A minibinder for the helical surface of SwrAA

The surface that this binder covers on the swarming motility protein SwrAA, from Bacillaceae, is built mostly from helices. It is rich in lysine and arginine, with methionine, leucine and tyrosine side chains lying among them. The binder is a miniprotein of 91 residues that meets this surface with a loop, its second helix and part of its third.

Target sequence: MKKTSYQRELVYQGLVDEMSSVVSQLNAQASYSKYIRLFCMYLANYTAKSTIDEIDQSCVKDYFKYLTKSHKRLSITLSDIKKSMQMISDALQIDFDQSINDFSMTNSDLWNNLK

Starting binder sequence: SKELEKYYKAYDIEPKTDPEDGGLDEFDLKDLIDIFKDDVKDATKKYKKAKKSGDKKKAKKYKKEVKLFKIYVKISKLKLKEALKEEAANN

This is the structural model for those sequences.
């Protein structure tokens, strides 16, 4: 269920700031800014979470179910979904191949169905 | 809105939202506009770099990406206009 516009914006900005701080410490060559913003939009809109410490594997699994269902509506590509997985794996130390098998990079059925 | 449907078909974009999720509101669309504007800037930088280095394959790819992301900005702005119009009508 979506939050009110004011409450949503406060949570969104706070989450973006926290995630950006974490990602900046990763010394990554690629910009993750787009993928941070997409994730924080989801968290602010559809979850009660307002800090990074609250994010668990179940939340991340639900996010990628949302992304795969909604990617055409959001105008994001399969590459964007894969880069979002890379960003979250790096920032939150989640191994999708071991912990969230439905969204493993080697799950060819998932990626073929998104084409 | 016929303009929007033209873009939806041309770029394989789903116009409707899941009714249970409530769809994209004004703030979602403003955030997407910012995201896609940044995509335009990044793709333009990559295009210029690829052109300078003589990498014709990458230059062609990034030129197409600049065009695509500019279209996404335009679509998101039209959706925002429709969302604001809808809220005004409900007041």
């Amino acid at each position: 269920m979506k939050k009110t516009s004011y409450q949503r914006e406060l949570v969104y900005q706070g989450l973006v700031d926290e995630m950006s701080s974490v990602v900046s410490q990763l010394n990554a060559q690629a910009s993750y800014s787009k993928y941070i913003r997409l994730f924080c939009m989801y968290l602010a809109n559809y979850t009660a979470k307002s800090t990074i410490d609250e994010i668990d594997q179940s939340c991340v699994k639900d996010y990628f179910k949302y992304l795969t269902k909604s990617h055409k509506r959001l105008s994001i590509t399969l590459s964007d979904i894969k880069k979002s997985m890379q960003m979250i794996s790096d920032a939150l130390q989640i191994d999708f191949d071991q912990s969230i098998n439905d969204f493993s990079m080697t799950n060819s059925d998932l990626w073929n169905n998104l084409k | 809105s016929k303009e929007l449907e033209k873009y939806y078909k041309a770029y394989d974009i789903e116009p409707k939202t899941d009714p249970e999720d409530g769809g994209l509101d004004e703030f979602d669309l403003k955030d997407l506009i910012d995201i896609f504007k940044d995509d335009v800037k990044d793709a333009t930088k990559k295009y210029k770099k690829a052109k300078k280095s003589g990498d014709k394959k990458k230059a062609k790819k990034y030129k197409k990406e600049v065009k695509l992301f500019k279209i996404y900005v335009k679509i998101s702005k039209l959706k925002l206009k429709e969302a604001l119009k809808e809220e005004a009508a409900n007041n």

All structures here are computed, and every statement about binding rests on prediction rather than measurement. Each variant is made from the running best, initially the starting design, and is compared with it.

The first variant has asparagine in place of Asp31, in the binder's second helix, and predicted affinity increases. The aspartate forms a salt bridge with target Arg8 but also lies near the like charge of target Glu9. Asparagine keeps the packing against target Tyr12 and Met41 and adds a hydrogen bond to that tyrosine. Nearby, Arg8 trades binder Asp28 for binder Asp25 as a partner, and binder Phe27 settles against Glu9 and Tyr12. A neutral amide probably suits the site because it stays polar without repelling the glutamate. The edit is carried forward.

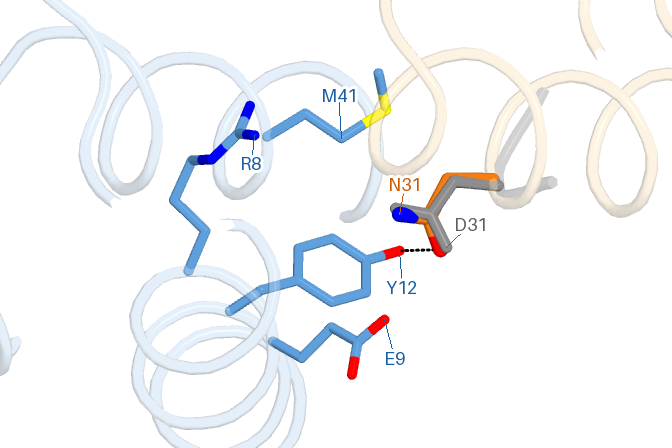
Asparagine (orange) in place of binder Asp31 (gray), with target Arg8, Glu9, Tyr12 and Met41 in blue. Here and below, any dashes link polar atoms that lie close in one sampled model; a bond that most other predictions lack is treated as absent in the text.

With isoleucine in place of Leu32, the next residue along the helix, predicted affinity decreases. Leucine rests against target Leu74, whereas isoleucine rests against target Met41. The two are equal in size and similarly nonpolar, so shape is the likely cause: branching next to the backbone may put the bulk where it fits less well. Leucine stays.

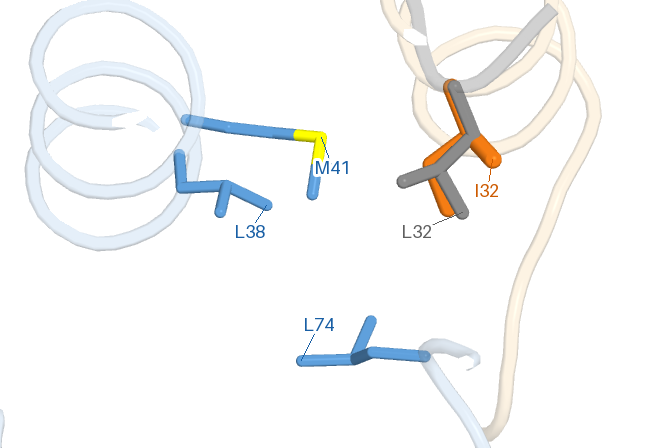
Isoleucine in place of binder Leu32, with target Leu38, Met41 and Leu74.

Two edits in the third helix, valine in place of Ile75 and glutamate in place of Lys79, together increase predicted affinity. The lysine only grazes target Arg73, and neither new side chain holds a lasting contact in this model. Elsewhere, binder Lys16 comes to lie against Arg73, and binder Glu26 gains a hydrogen bond to target Ser5. Replacing a positive charge with a negative one near an arginine is plausibly helpful, but the effects of the two edits cannot be separated. Both enter the running best.

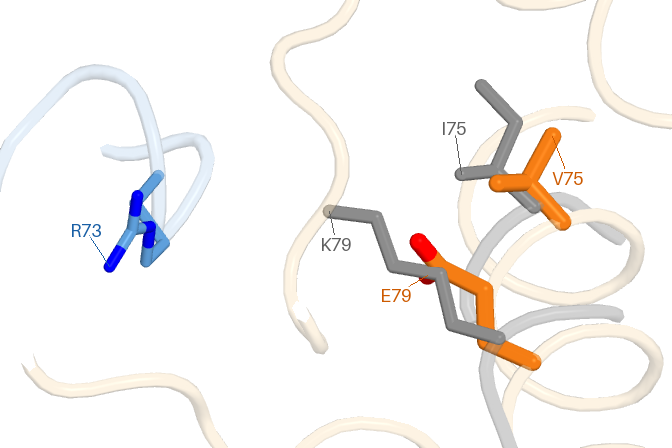
Valine in place of binder Ile75 and glutamate in place of binder Lys79, with target Arg73.

Threonine in place of Glu26, early in the second helix, leaves predicted affinity about the same. The glutamate's hydrogen bond to target Ser5 gives way to a glancing touch, which suggests that this bond is worth little. The running best keeps glutamate.

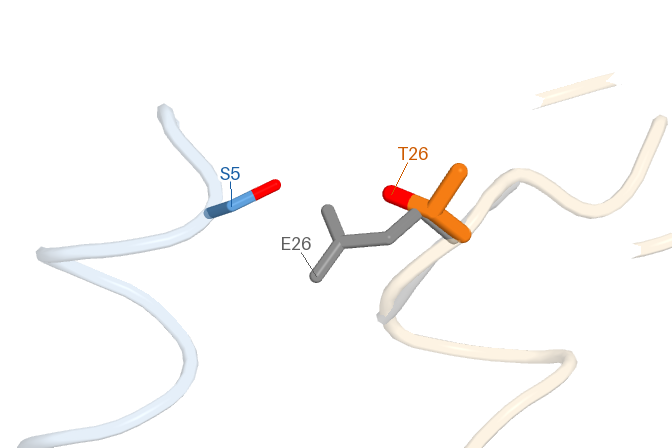
Threonine in place of binder Glu26, with target Ser5.

Predicted affinity also holds level with leucine in place of Asp21, in the binder's loop. The salt bridge to target Arg73 disappears, while a backbone hydrogen bond to the same residue survives. A charge pair on a loop may gain little over contact with water, which would explain the tolerance. The edit is not retained.

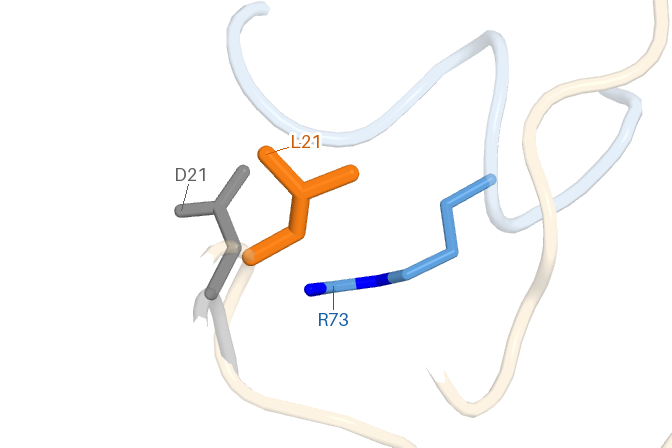
Leucine in place of binder Asp21, with target Arg73.

Glycine in place of Asp28, in the second helix, decreases predicted affinity sharply. The aspartate pairs with target Lys2, lies against target Met41 and hydrogen bonds to target Asn45. Glycine keeps only a faint contact with the methionine, and binder Leu24 also loses its packing on target Arg73. The missing side chain probably accounts for much of the cost, and glycine's flexibility may loosen the helix as well. Aspartate remains.

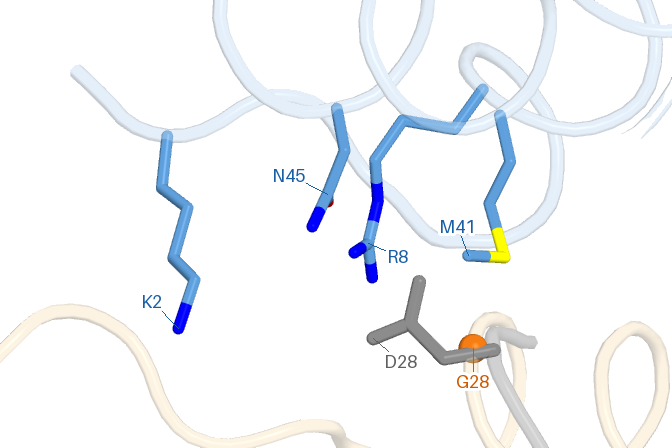
Glycine in place of binder Asp28, with target Lys2, Arg8, Met41 and Asn45.

Farther along the same helix, a variant with valine in place of Asp39 shows a decrease in predicted affinity. Aspartate both lies against target Lys34 and forms a salt bridge with it, whereas valine scarcely reaches it. This lysine appears to favor an oppositely charged partner over a small nonpolar one, and the variant is set aside.

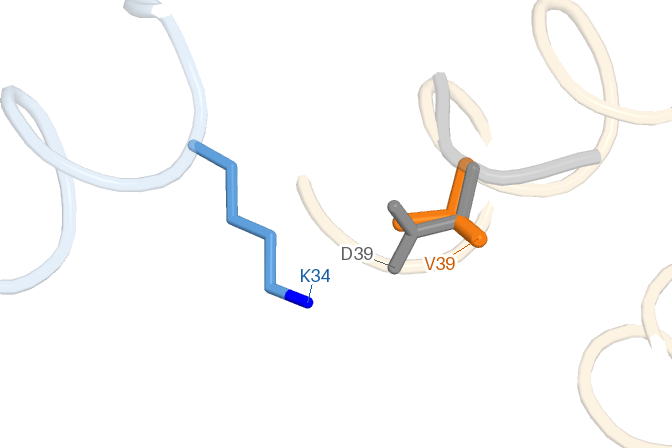
Valine in place of binder Asp39, with target Lys34.

When the second helix carries glutamate in place of Phe27, predicted affinity is essentially unchanged. The ring's packing against target Arg8, Glu9, Tyr12 and Asn45 is lost, and the new carboxylate sits near the like charge of Glu9. Other contacts shift too. Binder Asp12 and the backbone of binder Glu14 engage target Lys72, binder Asp25 takes over from Glu26 in bonding to target Ser5, and binder Glu14 and Leu24 give up interactions with target Arg73. The gains may offset the losses, but the contacts do not clearly explain so neutral a result. Phenylalanine is kept.

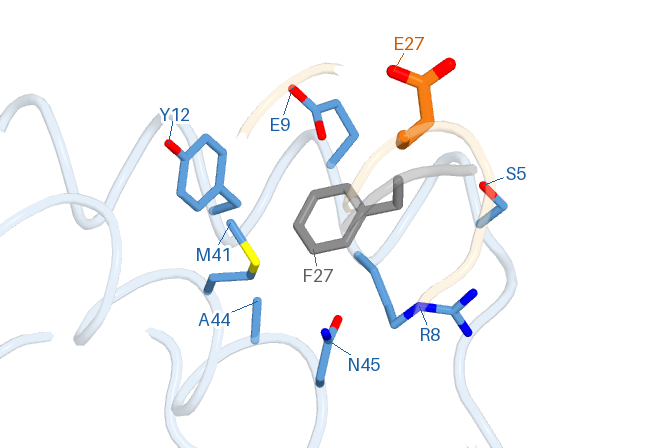
Glutamate in place of binder Phe27, with target residues including Arg8, Glu9, Tyr12 and Asn45.

Back in the loop, glutamate in place of Asp21 makes no appreciable difference to predicted affinity. Although the charge is preserved, the longer side chain loses the salt bridge to target Arg73, leaving the backbone hydrogen bond. As with leucine at this position, the bridge seems dispensable. The running best is unchanged.

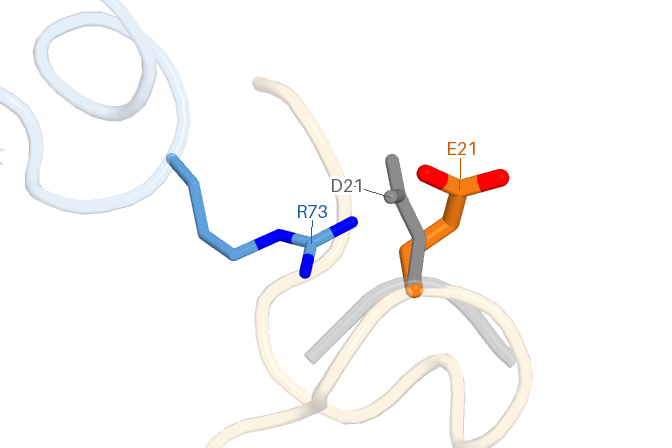
Glutamate in place of binder Asp21, with target Arg73.

Serine in place of Phe36, in the second helix, brings a decrease in predicted affinity. The ring leans on target Ser75, while the small polar replacement finds no stable partner. Binder Asp12 gains contact with target Lys72, but binder Glu14 loses its salt bridge to target Arg73 and binder Glu26 its bond to target Ser5. A large nonpolar group is probably needed to span the gap here, and phenylalanine stays.

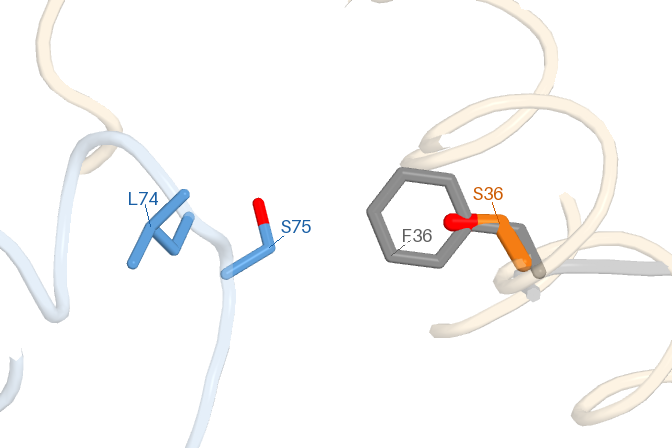
Serine in place of binder Phe36, with target Leu74 and Ser75.

The next variant combines histidine in place of Glu26 with valine in place of Phe36, and predicted affinity decreases greatly. Histidine merely brushes target Ser5, where glutamate makes a hydrogen bond, and valine fails to keep the ring's contact with target Ser75. The earlier single edits make the loss of the ring the likelier cause, although histidine may add a cost of its own. Neither edit is kept.

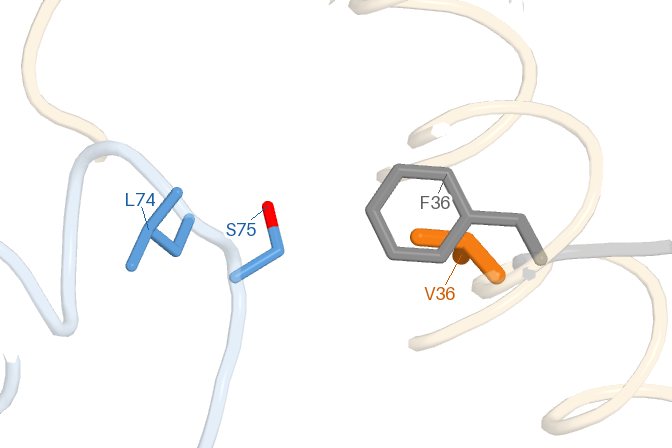
Valine in place of binder Phe36, with target Leu74 and Ser75.

With alanine in place of Lys16, in the loop, predicted affinity increases. The lysine lies against target Arg73, bringing two positive side chains together, whereas alanine makes no persistent contact. Binder Ile13 now packs against that arginine, binder Asp12 against target Lys72 and binder Phe36 against target Leu74. In exchange, binder Glu14 lets go of Arg73 and binder Glu26 of target Ser5. Removing a long, like-charged side chain may allow the loop to settle more favorably. This variant becomes the running best.

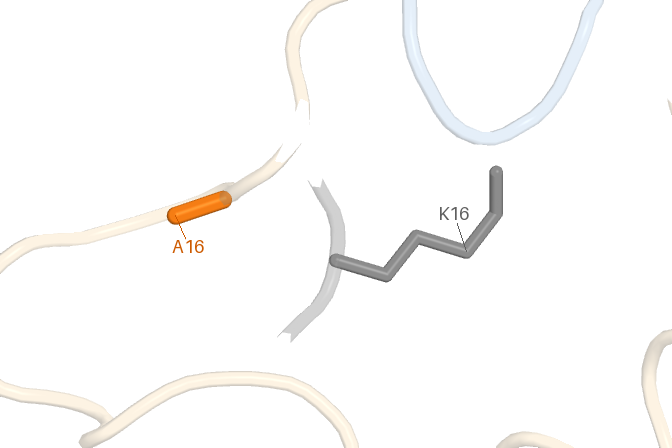
Alanine in place of binder Lys16, with the earlier binder laid onto the new pose and no target residue close enough to be drawn.

Tyrosine in place of Glu14, in the loop, together with phenylalanine in place of Ile35, in the second helix, produces a large decrease in predicted affinity. The tyrosine keeps contact with target Lys72 and adds target Arg73. Isoleucine, however, nestles among target Lys34, Arg37 and Leu38, and phenylalanine retains only the lysine. Binder Asn31 also loses its packing on target Met41, and binder Asp39 its packing on Lys34. The pattern suggests that an oversized ring displaces the helix, though neither edit is tested alone. Both are dropped.

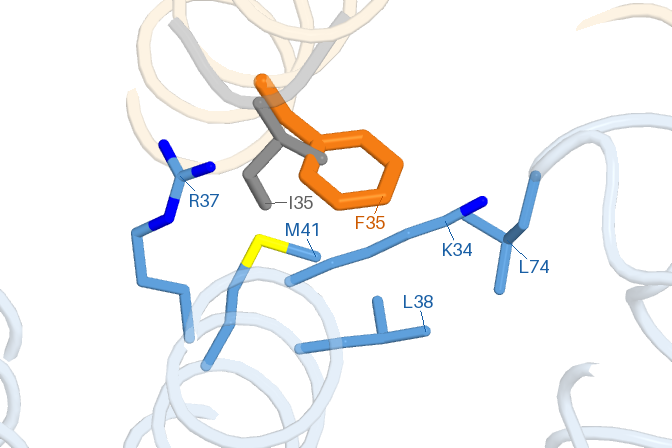
Phenylalanine in place of binder Ile35, with target Lys34, Arg37, Leu38, Met41 and Leu74.

Valine in place of Asp21 leaves predicted affinity about where it is. In the current running best, this loop aspartate packs against target Tyr46 and hydrogen bonds to it. Valine keeps the packing and makes a backbone hydrogen bond, while binder Phe27 slips away from target Asn45. The position again seems indifferent to its side chain, and aspartate stays.

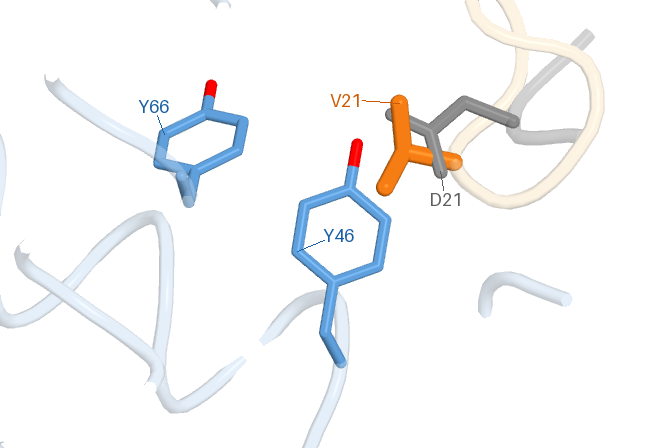
Valine in place of binder Asp21, with target Tyr46 and Tyr66.

A variant with asparagine in place of Asp18, in the loop, and serine in place of Asp34, in the second helix, shows no clear change in predicted affinity. Neither aspartate engages the target firmly. The asparagine gains packing against target Tyr46, and the serine gains a hydrogen bond to target Arg37. These contacts may be weak, or balanced by the loss of negative charge facing a basic surface. The pair is not carried forward.

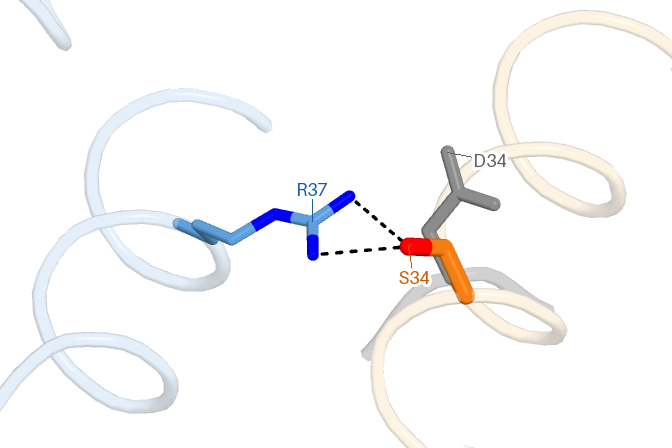
Serine in place of binder Asp34, with target Arg37.

With tryptophan in place of Glu14 and phenylalanine in place of Pro15, both in the loop, predicted affinity decreases steeply. Glutamate packs against target Lys72, but tryptophan only skims it and target Arg73. Phenylalanine, like the proline, hardly meets Arg73, and it just reaches target Ser75. Binder Ile13, Leu32 and Phe36 lose their packing on target Arg73, Met41 and Leu74, respectively. New hydrogen bonds from binder Gly22 and Asn31, and a shift of Phe36 onto Ser75, evidently do not compensate. The added bulk or the loss of proline's rigidity may reshape the loop, and neither edit is adopted.

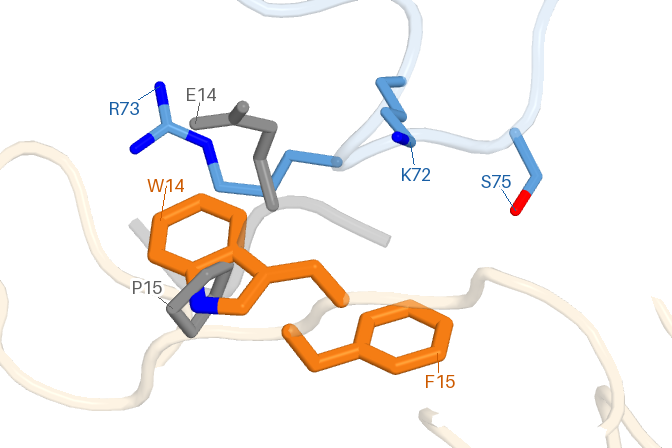
Tryptophan in place of binder Glu14 and phenylalanine in place of binder Pro15, with target Lys72, Arg73 and Ser75.

The best design overall carries alanine in place of Lys16, asparagine in place of Asp31, valine in place of Ile75 and glutamate in place of Lys79. Its predicted affinity is far higher than that of the start, and its interface is modelled with confidence. In this model binder Glu79 does form a salt bridge with target Arg73, which also contacts binder Ile13, Leu24, Tyr72 and Ser76.

Final binder sequence: SKELEKYYKAYDIEPATDPEDGGLDEFDLKNLIDIFKDDVKDATKKYKKAKKSGDKKKAKKYKKEVKLFKIYVKVSKLELKEALKEEAANN

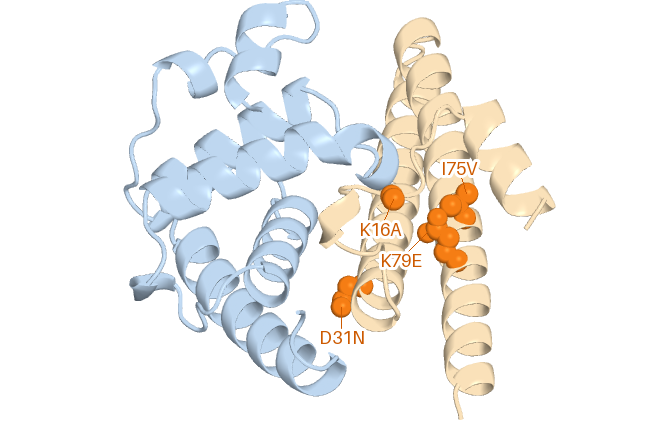
The whole final complex, with the target in pale blue, the binder in pale orange and the side chains that differ from the start as orange spheres.

The predictions favor a binder whose second helix carries the interface with closely fitted side chains. They favor aspartate at position 28, facing target Met41 and Asn45, a neutral amide at 31 beside target Tyr12 and Glu9, and an acid at 39 for target Lys34. Between these they favor nonpolar groups of particular shapes: leucine at 32 for target Met41 and Leu74, a large ring at 36 for target Leu74 and Ser75, and probably isoleucine at 35. Around target Arg73 they favor a small neutral residue at binder position 16 and, as a pair, valine at 75 with glutamate at 79. Binder positions 21, 26 and 27 tolerate the single edits tried, as 18 and 34 tolerate their joint edit. The models argue against like charges near target Glu9 or Arg73 and against stripping back the side chains at binder positions 28 and 36. On the less direct evidence of paired edits, they also argue against bulky aromatic residues at 14, 15 and 35.